A tryptophan on a β-strand is the landmark of this site on a ComF family protein from Paenibacillus, where a sheet lies beside helices rich in leucine and methionine. The binder is a 72-residue minibinder. All structures and binding changes here are computed predictions, not measurements.

Target sequence: MREWLAAYKYRGQETLAPMLARMMGQAYKLLASELAATSSSSRPWRIDAVTCVPLSSQRLAERGFNQAELLASGAAAAAKAPLIAMLERTRNTEKMSLKGRGQRLHSMQGVFRTLPQTEEVLLSVLHKRSNRDSSRKGARLRLLLVDDIYTTGSTVGYCSEAILDTCREAGIPAEIYCLTWARS

Starting binder: MLSLIFGPDDDDDDDDGLRPNVEIEMDSPDRIRIRLRSGGREEWVEARSPEEADRAFRRAVERIRRALRRRR

A model of the two together, with the target as the first chain:
């Protein structure tokens, strides 16, 4: 049962990754349709921007590409929304080593951080949306976060916290939706 | 098995919530099975290649999306 996941990993994800990216796009369309169906509004439900979990330098060297970014591009294409790099992994090993103490909760918030330009780019996205559709003025910015299929556990949570902290500091009302494939 | 995950599962959503369910089981590149559940509907797809799986999945998604539009 687990052999097909291993085969995907060992035979080069280049063969299957485009399929998974296209299926991610179809999954996004389904998500949007479900959200629209449960809404009292007649307007379509739409994501405003897509981002992905940043790949560590080690994994990039091993794979040659960021699989989360490829999957996110599928969702962005389906959503007709920009794919925006919003996060980086901190390279400060000292913050990672501090996790062994009562400082872990705050240090874990520092594992990911937003890029210097993230606030400005998100403000631009928000203003463009308001100009195109004034009925959405004041509505929360809807962000889609996409992760790699090999990621475990809480990575999405830490990434979401970093983005939402930046949004709160900038006065941007925002909510994050996650769409990712996961191994069983 | 590959499963679609929508957001952190803090709220323990039901079947009609904001959480479509997609499960992919690929015993080999020649045997791919997909279960797609959304909006009270379930679609099953079997395929003998990734390309066939992609096409069949797209059609199943569209069938469910059409059903969701009719429920408005």
């Amino acid at each position: 049962m687990r052999e097909w996941l291993a085969a995907y990993k060992y035979r080069g994800q280049e063969t299957l990754a485009p399929m998974l990216a296209r299926m991610m796009g179809q999954a996004y369309k389904l998500l949007a349709s479900e959200l629209a169906a449960t809404s009292s509004s007649s307007r379509p439900w739409r994501i405003d921007a897509v981002t992905c979990v940043p790949l560590s330098s080690q994994r990039l060297a091993e794979r040659g590409f960021n699989q989360a970014e490829l999957l996110a591009s599928g969702a962005a294409a389906a959503a007709k929304a920009p794919l925006i790099a919003m996060l980086e992994r901190t390279r400060n090993t000292e913050k990672m080593s501090l996790k062994g103490r009562g400082q872990r909760l705050h240090s874990m918030q520092g594992v990911f951080r937003t890029l210097p330009q993230t606030e400005e780019v998100l403000l631009s996205v928000l203003h463009k949306r308001s100009n195109r559709d004034s009925s959405r003025k004041g509505a929360r910015l809807r962000l889609l976060l996409v992760d790699d299929i090999y990621t475990t556990g809480s990575t999405v949570g830490y990434c979401s916290e970093a983005i939402l902290d930046t949004c709160r500091e900038a006065g941007i009302p925002a909510e994050i939706y996650c769409l990712t494939w996961a191994r069983s | 098995m590959l499963s679609l995950i929508f957001g952190p599962d803090d709220d323990d959503d039901d079947d009609d919530g904001l959480r479509p369910n997609v499960e992919i089981e690929m015993d080999s590149p020649d045997r791919i099975r997909i279960r797609l559940r959304s909006g009270g509907r379930e679609e099953w797809v079997e395929a003998r290649s990734p390309e066939e799986a992609d096409r069949a999945f797209r059609r199943a998604v569209e069938r469910i999306r059409r059903a969701l539009r009719r429920r408005r």

At the outset, the binder's first strand pairs with the target strand carrying that tryptophan, Trp181, while its other strands and its helix rest against the target's helices. Each candidate is made from the current lead, the best design so far, and compared with it. Mutations always refer to the binder.

## Candidate 1

Following Ile24→Thr + Glu25→Gln, how does binding compare with that of the starting design?

Result: It is predicted to be worse. On the binder's second strand, Ile24 packs against target Met23 and Trp181, whereas the smaller, polar threonine keeps only Trp181. Gln25 also loosens the contact Glu25 makes with target Met1. Lost hydrophobic packing is a plausible cause, though either mutation could contribute.

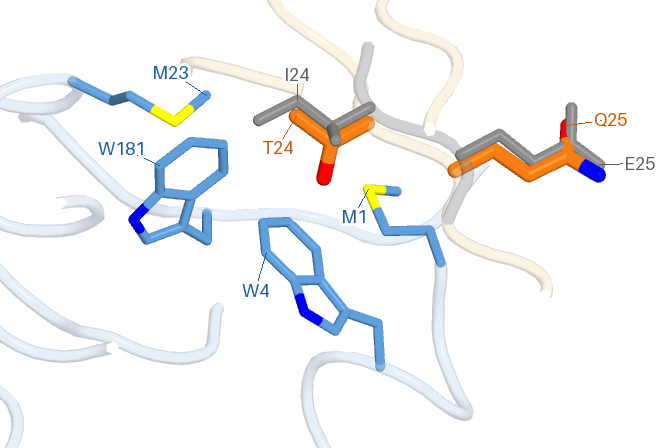
Ile24→Thr + Glu25→Gln near target Met1, Met23 and Trp181, with old side chains gray, new ones orange and target residues blue. The close-ups each come from a single predicted structure, whose polar contacts are dashed; the description keeps to bonds found in a majority of the models.

## Candidate 2

Is Ile24→Tyr good or bad news for binding?

Result: Bad news, the prediction says. Tyrosine retains target Met23 and Trp181, but binder Val22 loses Trp181 and binder Met1 gives up a hydrogen bond to target Ser184. The bulky ring may disturb its neighbors, suggesting that a medium-sized aliphatic side chain suits this spot.

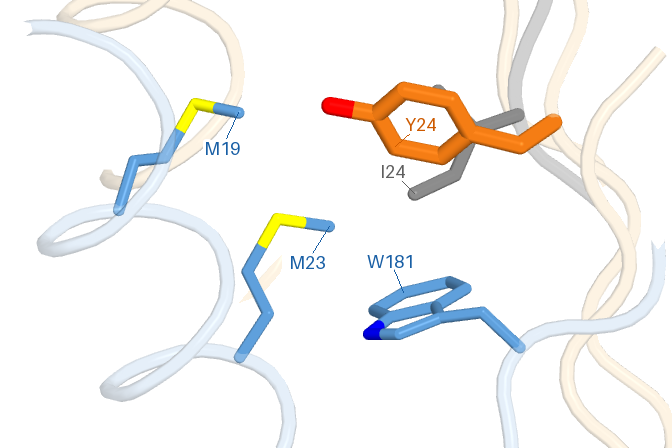
Ile24→Tyr with target Met19, Met23 and Trp181.

## Candidate 3

What is the net effect of Glu25→Leu + Asp54→Asn on binding?

Result: Essentially none is predicted. Leu25 has no lasting target contact. On the binder's helix, Asn54 gives up aspartate's salt bridge to target Arg22 but still packs there and adds Met19. Either the salt bridge contributes little or the changes offset each other.

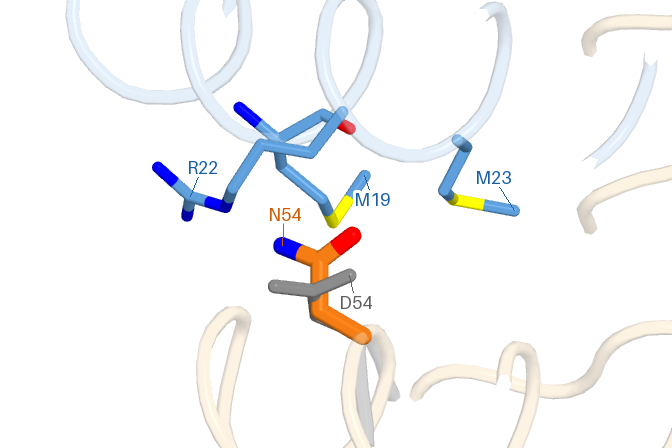
Asp54→Asn with target Met19, Arg22 and Met23.

## Candidate 4

How would you describe the binding of the Asp9→Ala variant beside the current lead?

Result: It is predicted to bind more tightly, and becomes the lead. Asp9, in the loop after the first strand, has no stable target contact. Alanine packs on target Ile176 and forms a backbone hydrogen bond with it, extending the strand pairing. A small, uncharged side chain probably settles more easily against this hydrophobic residue.

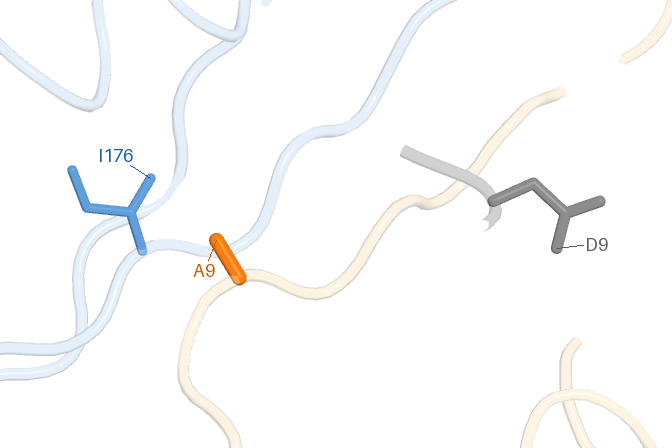
Asp9→Ala beside target Ile176, with the old binder laid onto the new pose.

## Candidate 5

After Ala9→Asp + Ser38→Tyr, how does the binder compare with the current lead?

Result: Its predicted binding is far worse. Asp9 keeps the backbone bond to target Ile176 but loses the packing. On the third strand, Tyr38 packs on target Leu30 and Glu34 without serine's hydrogen bond to Glu34, and binder Gly39 loses its bond there too. Undoing the alanine likely accounts for part of the loss; tyrosine's share is uncertain.

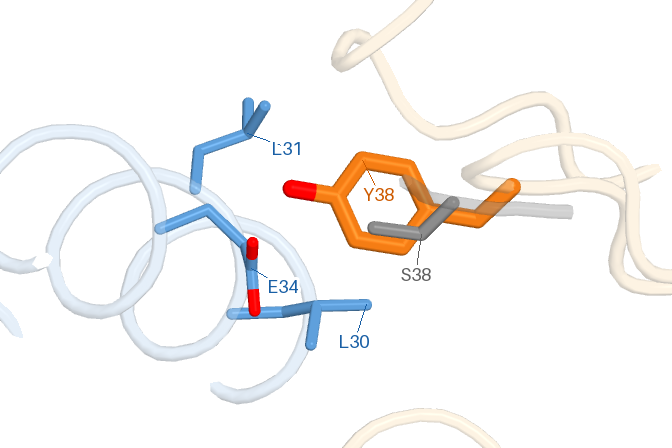
Ser38→Tyr with target Leu30, Leu31 and Glu34.

## Candidate 6

Does Arg19→Asn + Arg58→His spell good or bad news for binding?

Result: Neither, according to the model. Loop residue 19 loses its backbone hydrogen bond to target Glu34, while His58 on the helix keeps arginine's packing on target Gln26 and adds a hydrogen bond. The two changes may cancel, or both may be minor.

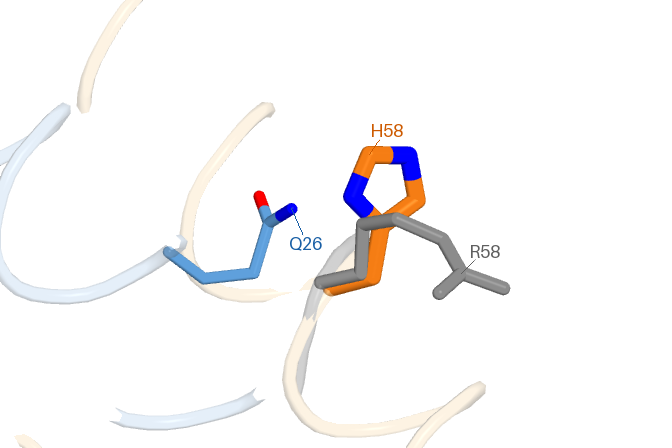
Arg58→His beside target Gln26.

## Candidate 7

What net effect does Phe6→Leu have on binding?

Result: A net loss is predicted. From the first strand, Phe6 packs on target Leu31, Tyr177 and Leu179. Leucine keeps both leucine contacts but misses Tyr177. With the present neighbors, the smaller side chain seems to fill the space between the target's helix and sheet less well.

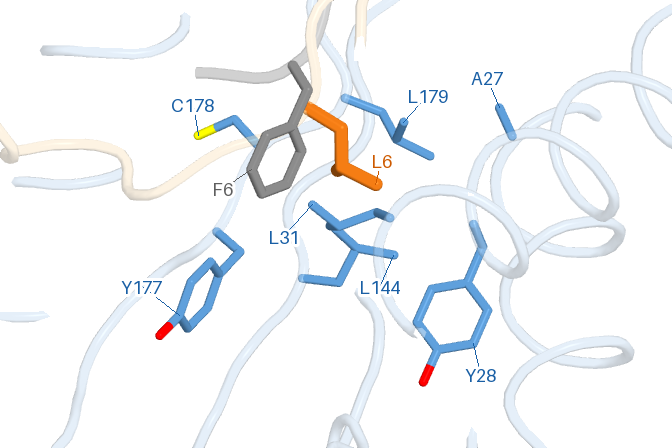
Phe6→Leu among target Leu31, Tyr177 and Leu179.

## Candidate 8

How does the Ser3→Met + Gly7→Val variant bind relative to the current lead?

Result: More weakly, in the prediction. Both first-strand positions keep their backbone bonds, to target Ala182 and Cys178 respectively, but the larger side chains add no packing. Binder Leu2, Phe6 and Pro8 lose target Arg183, Leu179 and Tyr177 respectively, so the added bulk may unsettle the strand.

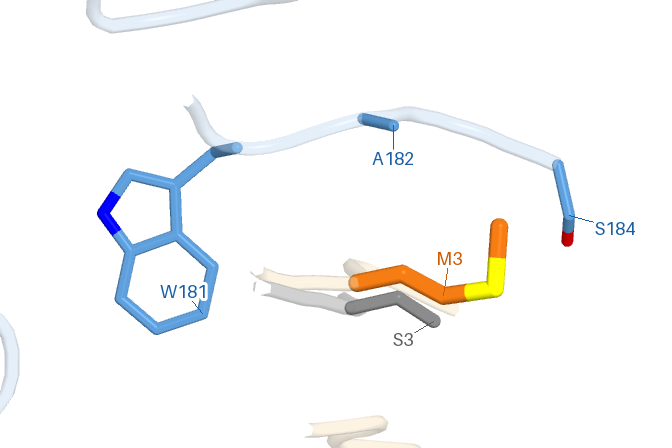
Ser3→Met with target Trp181, Ala182 and Ser184.

## Candidate 9

Following Met1→Ser + Leu4→Phe, how does binding compare with the current lead's?

Result: It is predicted to be worse. Ser1 loses the hydrogen bonds that binder Met1 makes to target Ser184. Phe4 touches only Trp181, whereas leucine also reaches target Ala27 and Leu179. The start of the strand appears to loosen, but the two mutations' effects cannot be separated.

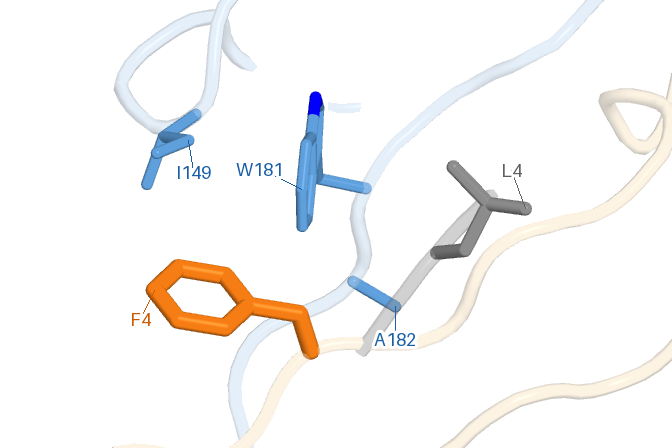
Leu4→Phe near target Ile149, Trp181 and Ala182, with the old binder laid onto the new pose.

## Candidate 10

Is Leu36→Ile welcome or unwelcome news for binding?

Result: Neither, as predicted binding hardly changes. On the third strand, Leu36 packs against target Leu30, which isoleucine only grazes. Several other binder residues cover Leu30, perhaps making this contact dispensable.

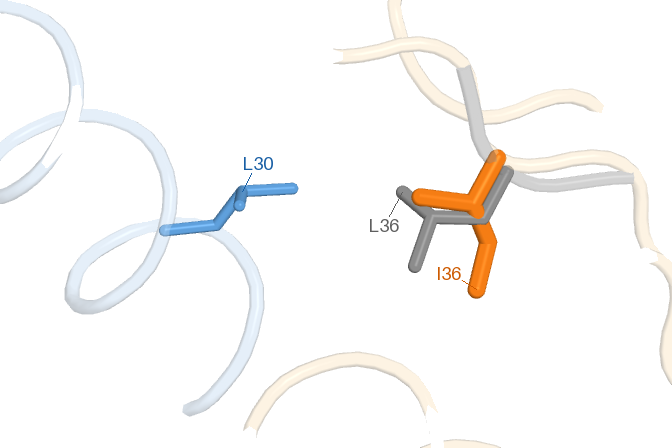
Leu36→Ile beside target Leu30.

## Candidate 11

What is the net effect when the current lead acquires Ser3→Ile + Ala9→Asp?

Result: A predicted loss in binding. Ile3 keeps the backbone bond to target Ala182, but Asp9 loses its hold on Ile176. The binder shifts, and its Ile5 loses the backbone bond to target Thr180. This fits the earlier preference for alanine at position 9, leaving isoleucine's own effect unresolved.

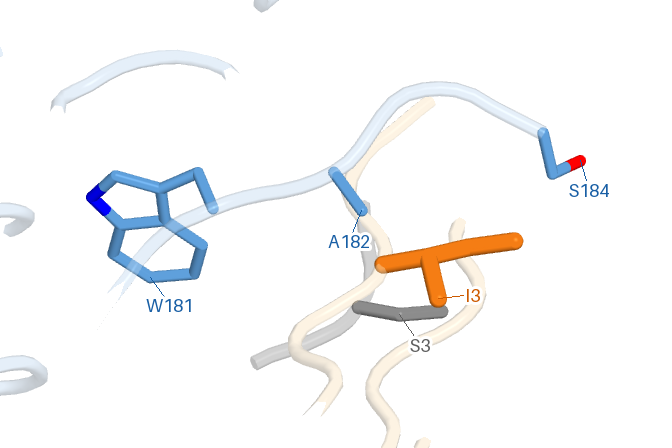
Ser3→Ile with target Trp181, Ala182 and Ser184.

## Candidate 12

How would you describe binding with Leu4→Phe + Pro20→Val, compared with the current lead?

Result: It is predicted to be tighter, and both mutations carry forward. Phe4 keeps leucine's contacts with target Ala27, Leu179 and Trp181 and adds Met24. On the second strand, Val20 retains target Leu30 and Leu31 and adds Ala27. Binder Phe6 trades Tyr177 for target Ala27, Tyr28 and Leu144.

The hydrophobic cluster seems to pack more fully, perhaps helped by valine suiting a strand better than proline. Given candidate 9, the fit of Phe4 apparently depends on its company.

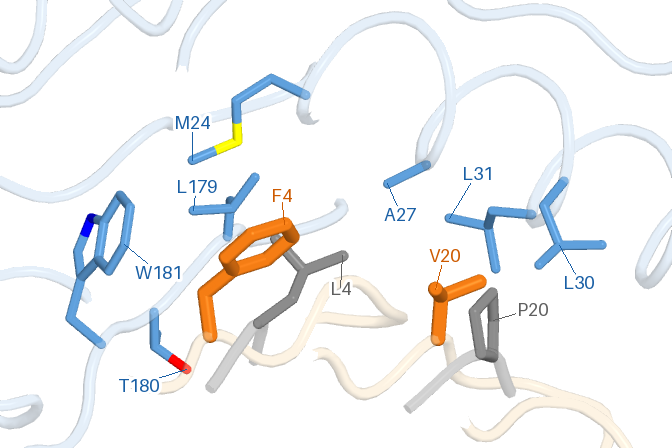
Leu4→Phe + Pro20→Val among target Met24, Ala27, Leu30, Leu31, Leu179 and Trp181.

## Candidate 13

After Phe6→Leu + Ser38→Phe, how does the binder compare with the current lead?

Result: It is predicted to bind better and takes over as lead. Leu6 keeps target Ala27, Tyr28 and Leu31 but drops Leu144 and Leu179. Phe38 exchanges serine's hydrogen bond to target Glu34 for packing across Leu30, Leu31 and Glu34, and binder Arg72 gains a salt bridge to Glu34.

Phe6→Leu alone lowers predicted binding in candidate 7, so the gain may come from Phe38 covering the target's leucines, or from Leu6 fitting better beside Phe4 and Val20.

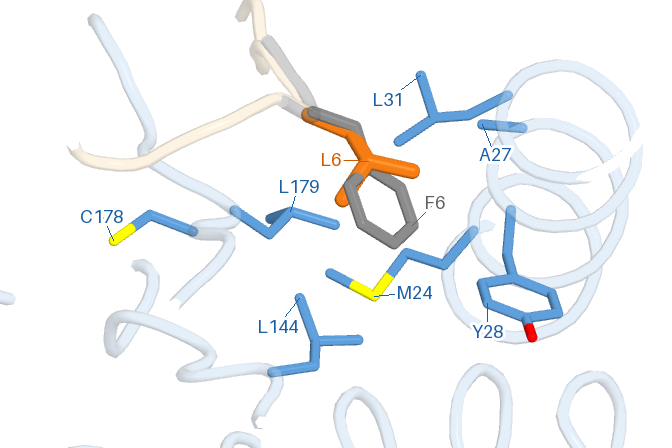
Phe6→Leu among target Ala27, Tyr28, Leu31, Leu144 and Leu179.

## Candidate 14

Does Met26→Gln + Pro29→Ile bring good or bad news for binding?

Result: Neither is predicted. At the end of the second strand, Met26 packs on target Leu16, which glutamine merely brushes. In the following loop, isoleucine loses proline's faint contact with target Arg11. Both positions appear peripheral.

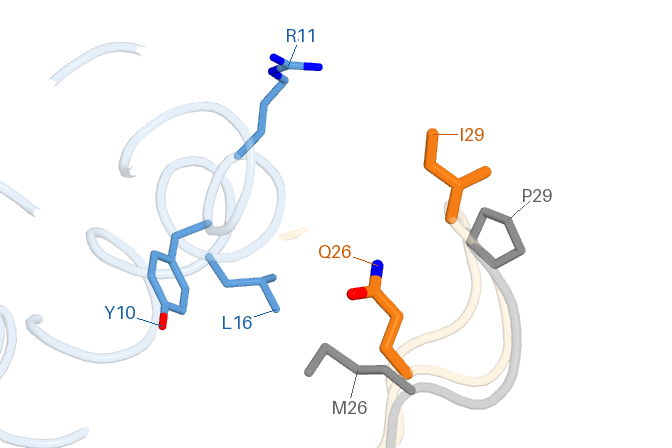
Met26→Gln + Pro29→Ile near target Tyr10, Arg11 and Leu16.

## Candidate 15

What is the net effect of Pro29→Ser?

Result: Virtually no change in predicted binding. Serine, like isoleucine, gives up the marginal contact with target Arg11, suggesting that this loop position accepts polar and hydrophobic side chains alike.

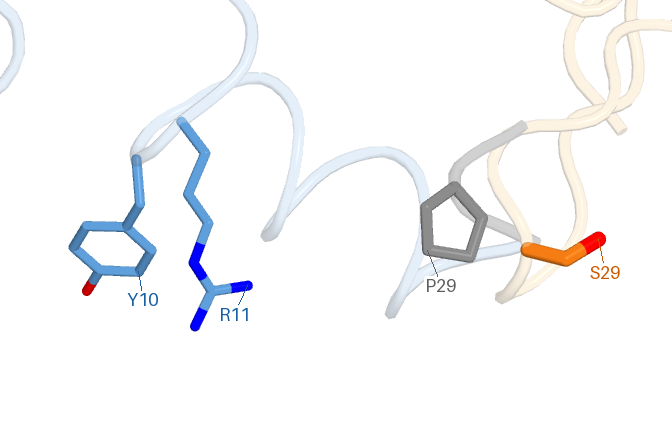
Pro29→Ser near target Tyr10 and Arg11.

## Candidate 16

How does the Pro29→Gln + Arg65→Pro variant bind relative to the current lead?

Result: Far more weakly, the model predicts. Gln29 has no lasting target contact. Arg65 only skims target Lys29, Leu30 and Ser33, and Pro65 actually packs on Leu30, so these contacts do not explain the drop.

Position 29 tolerates other replacements, which points to Pro65. Lacking a backbone amide hydrogen, proline probably distorts the binder's helix. Farther away, binder Phe4 loses target Leu179 and Leu6 loses target Ala27.

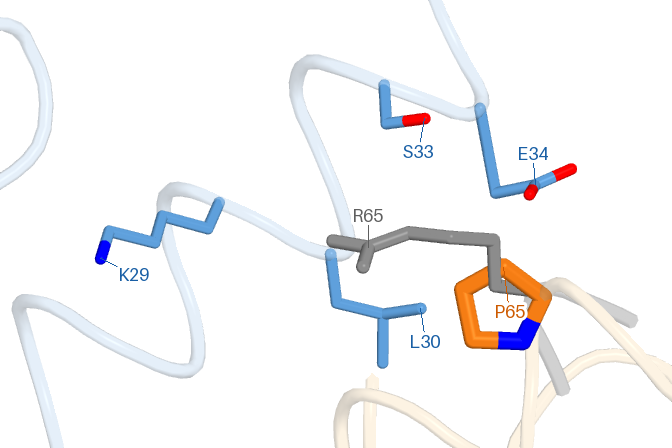
Arg65→Pro with target Lys29, Leu30, Ser33 and Glu34.

## Candidate 17

Following Val22→Ile + Asp54→Glu, how does binding compare with the current lead's?

Result: It is predicted to be better, and this becomes the lead. The longer Glu54 keeps the salt bridge and packing with target Arg22 while also reaching Met19. On the second strand, Ile22 lightly touches target Met23, Met24 and Ala27, where valine grazes only Met23. Binder Phe4 exchanges target Met23, Ala27 and Leu179 for Leu20 and Leu71. Either the added reach or this repacking could explain the gain.

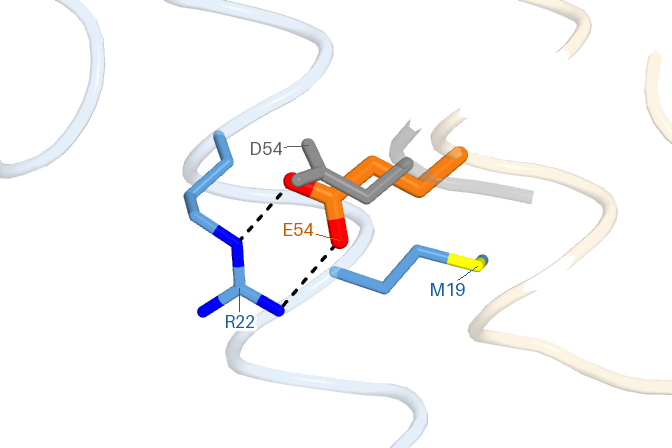
Asp54→Glu with target Met19 and Arg22.

## Candidate 18

Is Leu2→Met + Ile5→Tyr good or bad news for binding?

Result: Bad news, by prediction. Met2 packs on target Trp181 in place of leucine's contact with Arg183. Tyr5 keeps the backbone bond to target Thr180 and adds packing on Cys178. However, binder Phe4 loses target Leu20 and Leu6 loses target Ala27, so the strand may sit less snugly despite new contacts elsewhere.

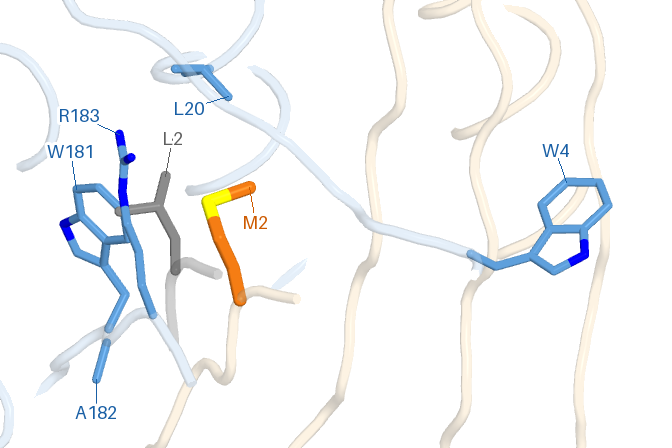
Leu2→Met with target Trp181, Ala182 and Arg183.

## What the predictions favor

The best design is candidate 17, which carries Leu4→Phe + Phe6→Leu + Asp9→Ala + Pro20→Val + Val22→Ile + Ser38→Phe + Asp54→Glu. It is predicted to bind far better than the start, with a confidently modelled interface.

Final binder: MLSFILGPADDDDDDDGLRVNIEIEMDSPDRIRIRLRFGGREEWVEARSPEEAERAFRRAVERIRRALRRRR

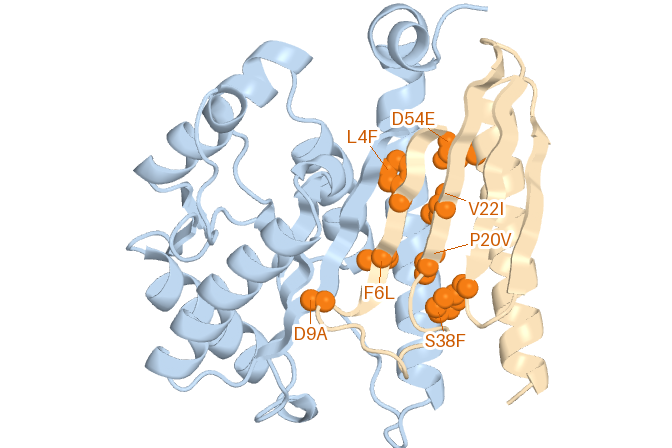
The whole final complex, with the target pale blue, the binder pale orange and side chains that differ from the start as orange spheres.

The predictions favor a binder that extends the target's sheet. Binder positions 1, 3, 5, 7 and 9 form backbone bonds with target Ser184, Ala182, Thr180, Cys178 and Ile176 respectively. Alanine is preferred over aspartate at 9. Candidates with larger side chains at 3, 5 or 7 all fare worse, although none isolates those mutations.

Hydrophobic side chains fill the space alongside, and are best chosen together. Binder Phe4 meets target Leu20, Met24, Leu71 and Trp181, while Leu6 meets target Ala27, Tyr28, Leu31 and Leu179. Binder Val20 and Phe38 cover target Leu31, and isoleucine at 24 suits target Met23 better than tyrosine does.

From the binder's helix, Phe57, Val61 and Ile64 cover target Met23, Gln26 and Leu30. Salt bridges join binder Glu54 to target Arg22 and binder Arg72 to target Glu34, though neither is shown to be essential. Binder positions 26, 29 and 36 tolerate the replacements tried. The predictions argue against loosening either end of the paired strand, crowding position 24, or placing proline within the helix.